# Fitting a nanobody to a Paenibacillus regulator

The surface this nanobody covers is a patch of helices and loops on a putative transcriptional regulator from Paenibacillus, with hydrophobic side chains lying among polar and charged ones.

Target: MELTVRIRLKDILQERNMSQHQLAKLTDLRPSTISDLCKPTISRVYLSTIAVICGALNISVNDLIVMEPPIPS

Starting nanobody: QVQLQESGGGLVQAGGSLRLSCAASRSIDSFNTLNWYRQPPGMQRELVATIIYNGNTAYADSVKGRFTISRDRARNTVYLQMNSLKPEDTGVYYCNAGTLGYGAGEFYDYWGQGTQVTVSS

Modelled complex:
């Protein structure tokens, strides 16, 4: 079984009824940066981008970035 | 421990204005996010406006152009200026403040008690 990492940004935006445009405005990130992070094929992200998104949404890194399958805590 | 106290709600005719205030018991610079939510009668609480640590703002589409969130660091207060009010803006408005916690992945957010806004036609 191979562990993978997924970015939950699309899920979080849906849960909050928040658009990608609203997040881009809050974070000063390019809309294309936000849309790429919502794609299942995303493979790279800057640590600074993670920090800005987590701060703007008031979430932990663990809320944004998850292991698949989930590791029991 | 953080306490948030809203004020400025009331009854207003459609087309009118109100300014809501939310006084915080500690420096508002300690929060990542400052938010206004509202709960219309019989509906779920919904996000209305956000201002984050760097001053950037975002608004629900239904209030964009009519409402403005702001903050006054000297008074530890967050404001919601509501112009061109409509009956559908009626509801209980809540102040919310969030900060990141490091222990056990916990996030801290704090809620006020709410203030009633009623817009009559």
């Amino acid at each position: 079984m191979e562990l993978t990492v997924r970015i939950r940004l699309k899920d979080i935006l849906q849960e909050r009824n928040m658009s990608q445009h609203q997040l881009a405005k809050l974070t000063d990130l390019r809309p294309s940066t936000i849309s790429d992070l919502c794609k299942p094929t995303i493979s790279r992200v800057y640590l600074s981008t993670i920090a800005v998104i987590c701060g703007a949404l008031n979430i932990s890194v663990n809320d944004l970035i998850v292991m698949e399958p989930p590791i029991p805590s | 421990q953080v306490q948030l106290q809203e004020s400025g709600g009331g009854l207003v005719q459609a087309g009118g204005s109100l300014r809501l205030s939310c006084a915080a018991s500690r420096s508002i610079d300690s929060f990542n996010t400052l938010n206004w939510y509202r709960q219309p009668p019989g509906m779920q609480r919904e996000l209305v406006a956000t201002i984050i640590y760097n001053g950037n703002t975002a608004y629900a589409d239904s209030v964009k152009g009519r409402f403005t969130i702001s903050r006054d660091r000297a008074r530890n207060t967050v404001y919601l200026q509501m112009n061109s009010l409509k009956p559908e803006d009626t509801g209980v408005y809540y102040c919310n403040a969030g900060t990141l916690g490091y222990g056990a992945g916990e996030f801290y957010d704090y809620w006020g008690q709410g203030t009633q806004v009623t817009v009559s036609s």

The patch draws on two stretches of the target, R16 to D28 and V52 to D63. Numbering runs sequentially along each chain rather than by an antibody scheme, and every change is in the binder. All structures and binding effects here are computed, not measured. Each variant is built on the baseline, the best design so far, and compared with it.

## Variant 1: I52→T + N56→F + G98→A

The starting binder has no reliable pose, so we cannot say what I52 and N56 in CDR2 or G98 in CDR3 touch. Does changing all three make it stick better?

Prediction: No, binding gets worse. The variant cannot be placed reliably either, leaving the cause open.

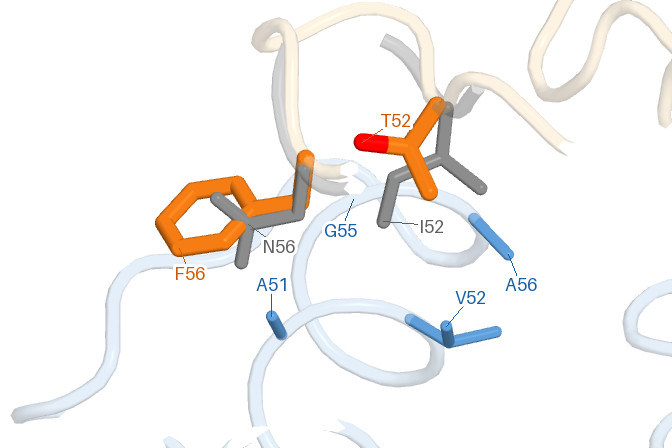
I52→T and N56→F near target V52, G55 and A56, with the old binder laid onto the new pose, old side chains gray, new ones orange and target residues blue. Each close-up shows one of several predicted models, with close polar atoms joined by dashes; the description keeps to bonds found in a majority of the models.

## Variant 2: N32→L + N56→M

Two asparagines with no known partners, in CDR1 and CDR2, become hydrophobic. Worth it?

Prediction: Probably not; binding is expected to fall. The pose remains too uncertain to show why.

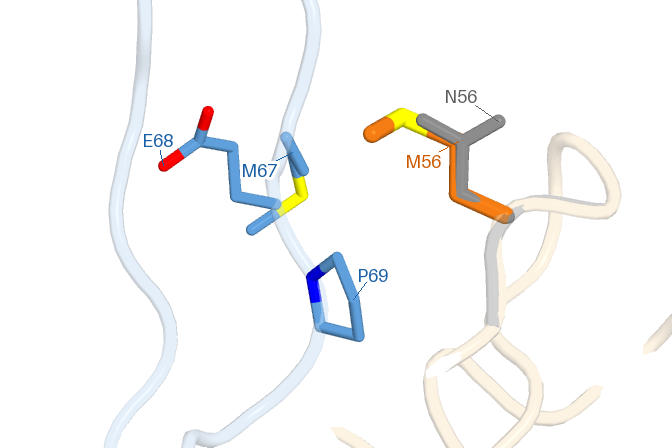
N56→M near target M67, E68 and P69, with the old binder laid onto the new pose.

## Variant 3: T99→L

The contacts of T99 in CDR3 are likewise unknown. Does leucine leave binding unchanged?

Prediction: Yes, roughly unchanged. No dependable pose emerges, and the starting design remains the baseline.

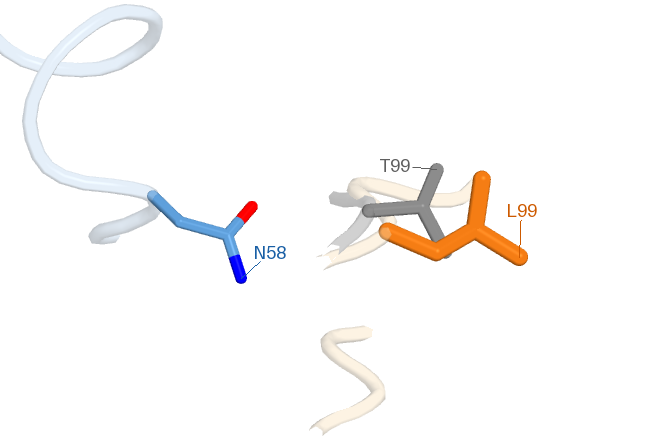
T99→L beside target N58.

## Variant 4: F107→P

Proline replaces a CDR3 phenylalanine whose partners are undefined. Should we consider this a downgrade?

Prediction: No, an upgrade, and the new baseline. The binder now has a credible pose, although P107 makes no lasting target contact. Proline restricts the backbone, so it may help by shaping the loop.

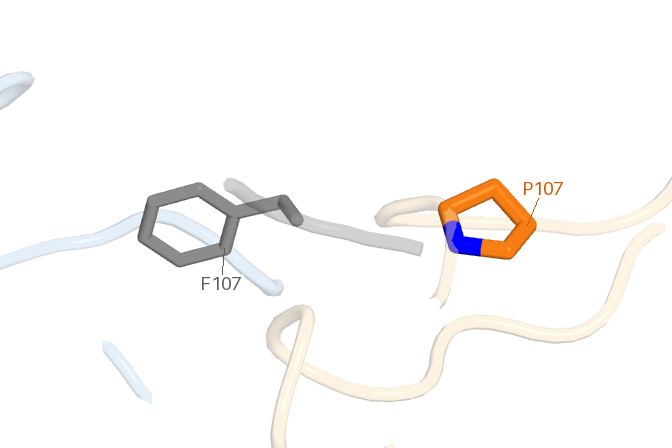
F107→P, with the old binder laid onto the new pose and no target residue close enough to draw.

## Variant 5: Y59→P

Y59 in CDR2 makes a backbone hydrogen bond to target Q22. Does proline here make the binder hold on better?

Prediction: Yes, binding improves, and P59 is kept. The bond survives, and binder A58 now rests against target Q22, while binder Y108 stops packing against target S60. A stiffer backbone may seat this end of CDR2 more snugly.

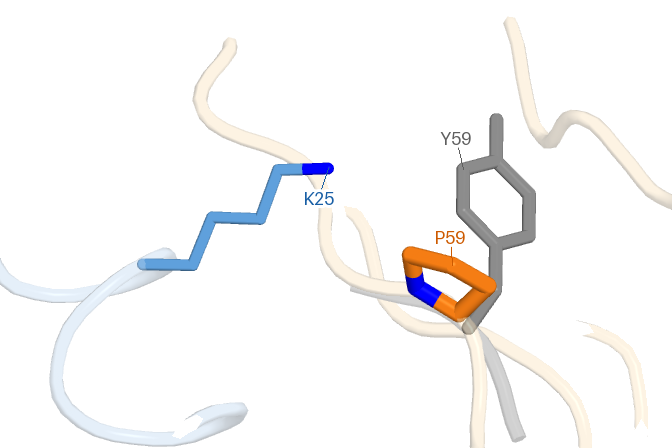
Y59→P beside target K25.

## Variant 6: T57→S + T99→V

T57 in CDR2 grazes target K25 and L26, and binder T99 has a backbone hydrogen bond to target N58. Are these two conservative changes worth making?

Prediction: Probably, yes. A gain is expected, and both join the baseline. Their own contacts stay the same, but binder P107 now lies against target N58 and I59, and binder E106 approaches the like charge of target D63. Better CDR3 packing may outweigh that repulsion, though neither change can be credited alone.

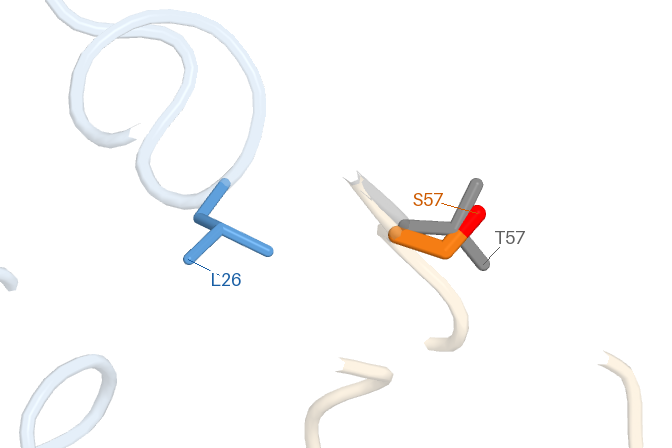
T57→S beside target L26.

## Variant 7: T33→N + L100→P + G105→S

T33 in CDR1 leans on target N58. In CDR3, L100 packs against target N58 and I59, with a backbone hydrogen bond to the former, while binder G105 has no regular partner. Does this trio leave binding unchanged?

Prediction: No, binding goes up, and all three are carried forward. N33 hydrogen-bonds to the backbone of target A56, P100 only brushes target N58, and S105 stays free. Binder N32 trades a bond to the backbone of target G55 for packing against target N58, and framework L47 meets target M18. Together these gains seem to outweigh the lost leucine contacts.

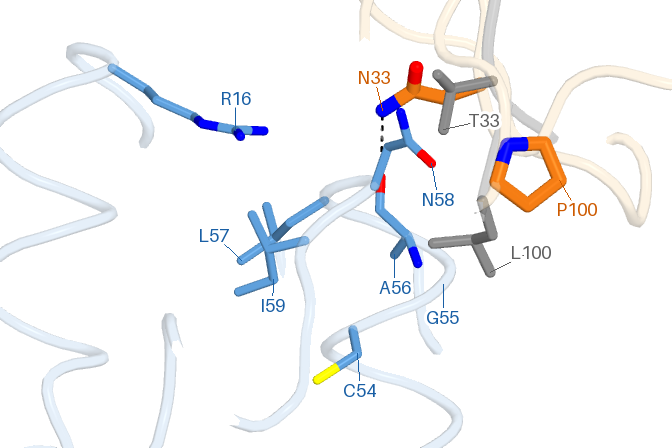
T33→N and L100→P with target R16 and C54 through I59.

## Variant 8: P59→Y

P59 holds the backbone hydrogen bond to target Q22. Would returning to tyrosine be a downgrade from the baseline?

Prediction: Yes, a large one, so proline stays. Tyrosine keeps the bond, but two framework contacts disappear: L47 with target M18, and the hydrogen bond from D61 to target S19. This suggests that proline helps position the surrounding binder surface.

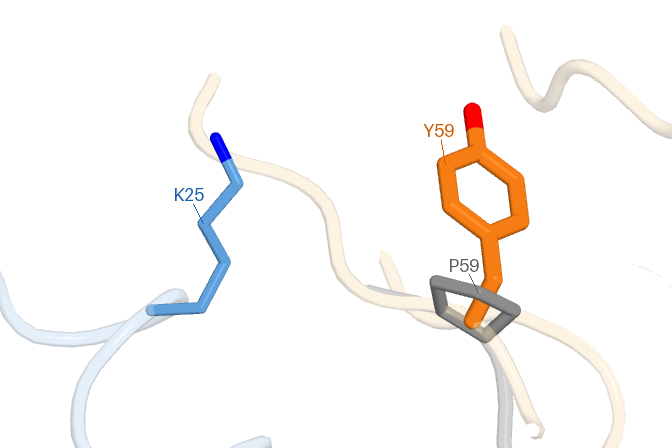
P59→Y beside target K25.

## Variant 9: I52→E

Binder I52 nestles against target L26 and A56. Does glutamate make the binder stick better?

Prediction: No, it makes binding far worse, and the pose becomes unreliable. The likely reason is that a carboxylate must shed water to sit between nonpolar side chains, which offer no hydrogen bonds in return.

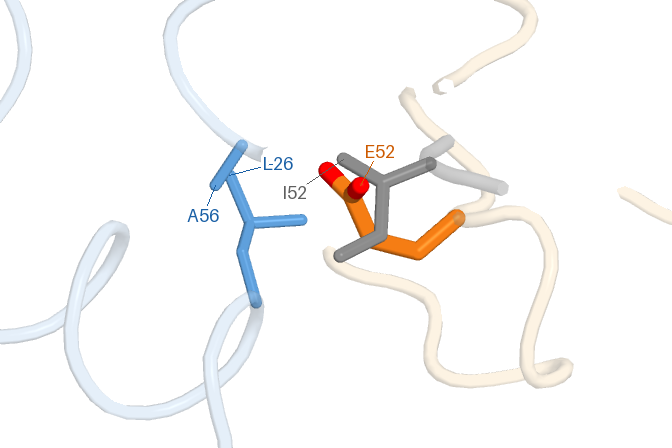
I52→E with target L26 and A56.

## Variant 10: N56→D

Binder N56 packs against target L26, hydrogen-bonds to its backbone, and also bonds to target D28. Aspartate has nearly the same shape. Worth a try?

Prediction: Probably not; binding is expected to fall sharply. The binder can no longer be placed with confidence. Aspartate lacks the amide's hydrogen-bond donor and would bring a negative charge up to target D28, a plausible double penalty.

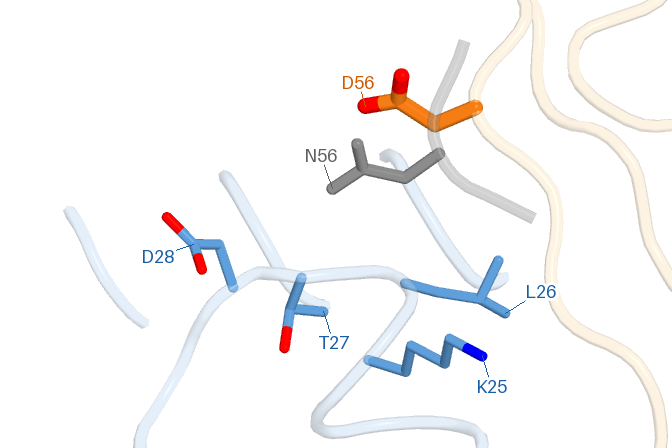
N56→D with target K25, L26, T27 and D28.

## Variant 11: N33→D + P107→H

Binder N33 bonds to the backbone of target A56, and P107 now spans target N58, I59 and S60. Does replacing both leave binding where it was?

Prediction: No, binding goes far down. D33 bonds to target N58 instead, and H107 packs against that residue alone. Binder N32 swaps its packing on target G55 and its bond to target N58 for a bond to the G55 backbone. Binder G101 gains a backbone bond to target N58, but L47 leaves target M18. The new bonds apparently cannot replace the old fit, and either change could be responsible.

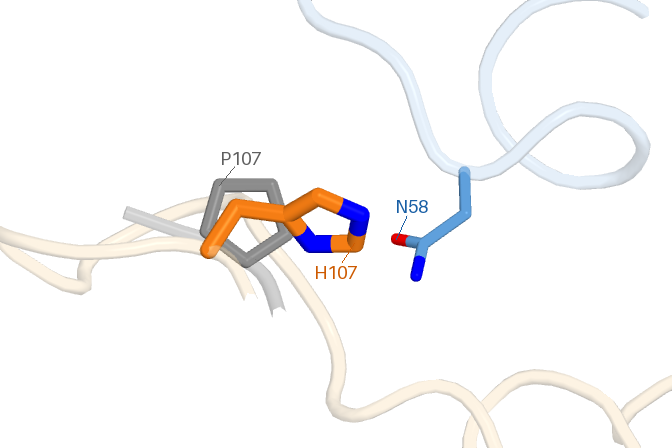
P107→H beside target N58, with the old binder laid onto the new pose.

## Variant 12: A58→Q + G98→Y

Binder A58 tucks against target Q22, K25 and L26, while G98 skims target N58. Should enlarging both count as a downgrade?

Prediction: Yes, a severe one. No trustworthy pose remains, perhaps because one or both positions lack room for a bigger side chain.

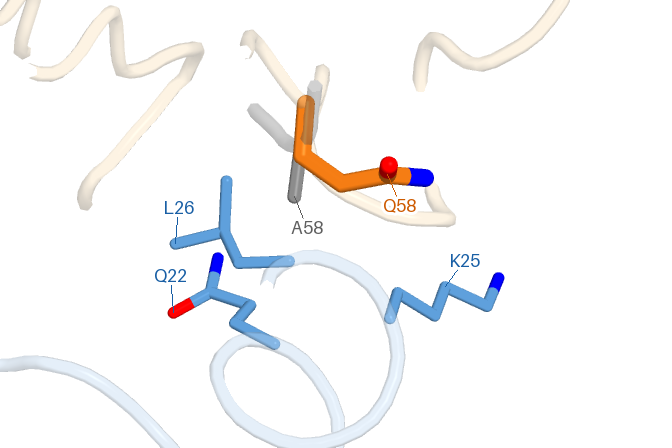
A58→Q with target Q22, K25 and L26.

## Variant 13: N33→G + Y53→F + E106→R

Binder N33 bonds to the backbone of target A56, Y53 in CDR2 covers target G55, and E106 sits near target D63. Do these changes, including the charge reversal, strengthen binding?

Prediction: No, they weaken it. F53 still covers target G55, and binder N56 adds a bond to the backbone of target K25, but G33 and R106 find no stable partners. Arginine thus gains no salt bridge, and the bond lost at position 33 may contribute to the decline.

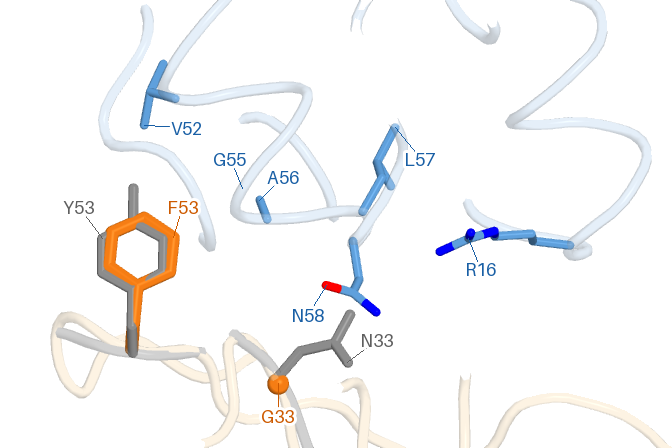
N33→G and Y53→F with target R16, V52 and G55 through N58.

## Variant 14: N32→L + E106→L

Binder N32 packs against target G55 and N58 and hydrogen-bonds to the latter, while E106 still neighbours target D63. Is leucine at both positions worth it?

Prediction: Probably not; a steep fall is expected. L32 retains only target G55, L106 has no steady partner, and binder L47 loses target M18. Any relief from charge repulsion seems smaller than the cost of the lost contacts.

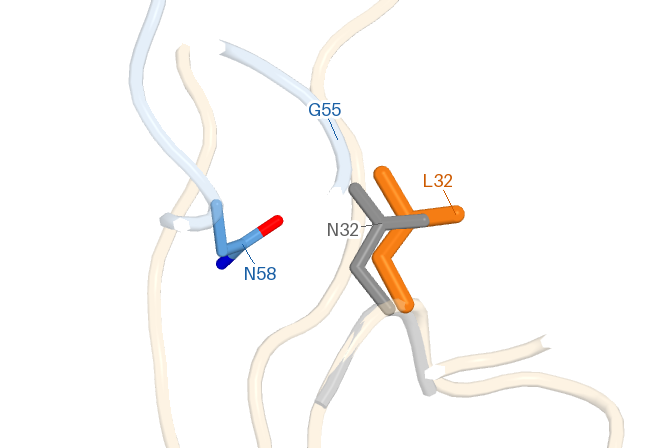
N32→L with target G55 and N58.

## Variant 15: G98→M

Binder G98 makes only glancing contact with target N58. Does methionine leave binding unchanged?

Prediction: No, binding drops a long way. M98 still hardly reaches target N58, but binder P107 loses its packing there, as binder N32 does at target G55. New backbone hydrogen bonds link N32 to target G55 and G101 to target N58, and E106 moves away from target D63. The added bulk probably disturbs the neighbouring loops.

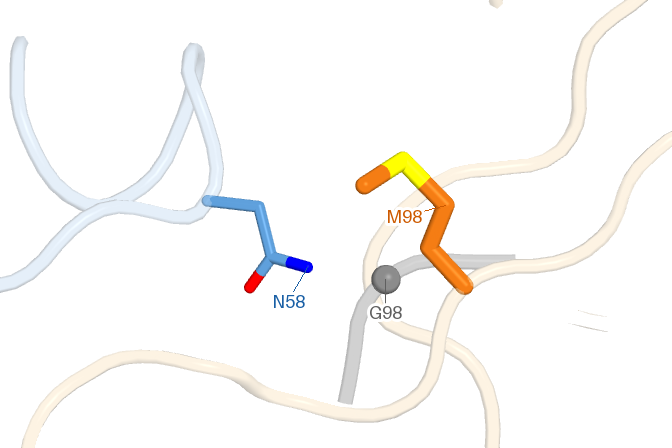
G98→M beside target N58.

## Variant 16: N32→Y + P107→R

Binder N32 engages target G55 and N58, and P107 lies along target N58 to S60. Are two larger side chains a step down from the baseline?

Prediction: Yes, a big step down, and the pose becomes uncertain. Crowding near target N58 or a looser CDR3 could explain it, but the two changes cannot be separated.

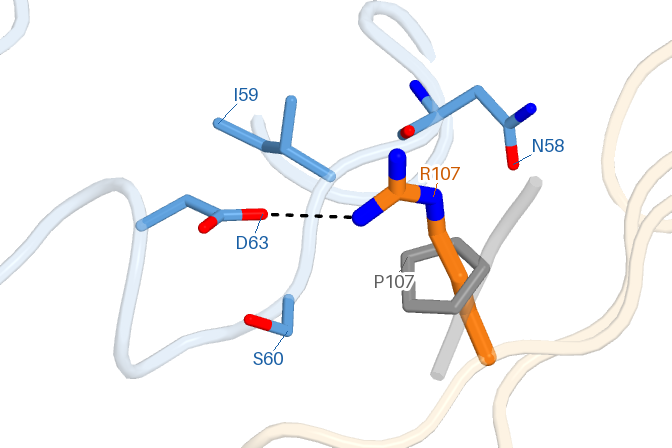
P107→R with target N58, I59, S60 and D63.

## The best design

Variant 7 is the overall best, with a confidently modelled interface and far better predicted binding than the start. It carries T33→N + T57→S + Y59→P + T99→V + L100→P + G105→S + F107→P.

Final nanobody: QVQLQESGGGLVQAGGSLRLSCAASRSIDSFNNLNWYRQPPGMQRELVATIIYNGNSAPADSVKGRFTISRDRARNTVYLQMNSLKPEDTGVYYCNAGVPGYGASEPYDYWGQGTQVTVSS

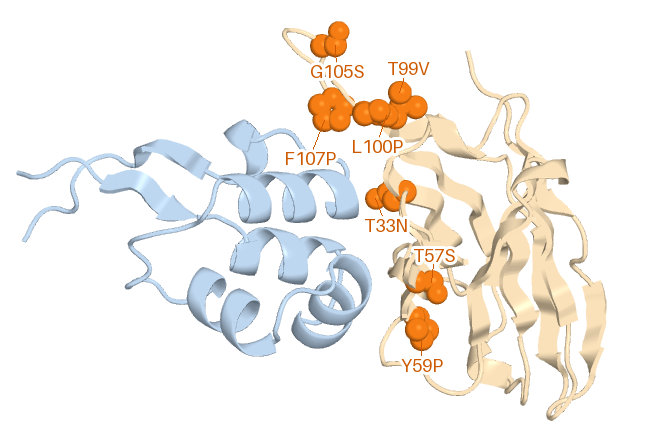
The whole final complex, with the target pale blue, the binder pale orange and side chains that differ from the start as orange spheres.

## What this target wants from a binder

Around target L26, the predictions favor a close-fitting, uncharged CDR2: hydrophobic I52, the hydrogen-bonding amide of N56, and probably a small residue at 58. Binder T50 adds packing there, and an aromatic ring at 53 covers target G55. Proline is favored at binder position 59, apparently supporting the framework contacts of L47 and D61 with target M18 and S19.

Target N58 is the other hub, hydrogen-bonded by binder N32 and D109 and through backbone bonds with V99 and Y108. Here the predictions favor proline at 107 and glycine at 98. They also lean toward asparagines at 32 and 33, although those positions are only ever changed alongside others.

They argue against negative charge at binder positions 52 and 56, bulk at 98, and giving up CDR1 hydrogen bonds while relieving the repulsion at E106. On this surface, residues that seem to set loop shape deserve as much care as those that touch the target.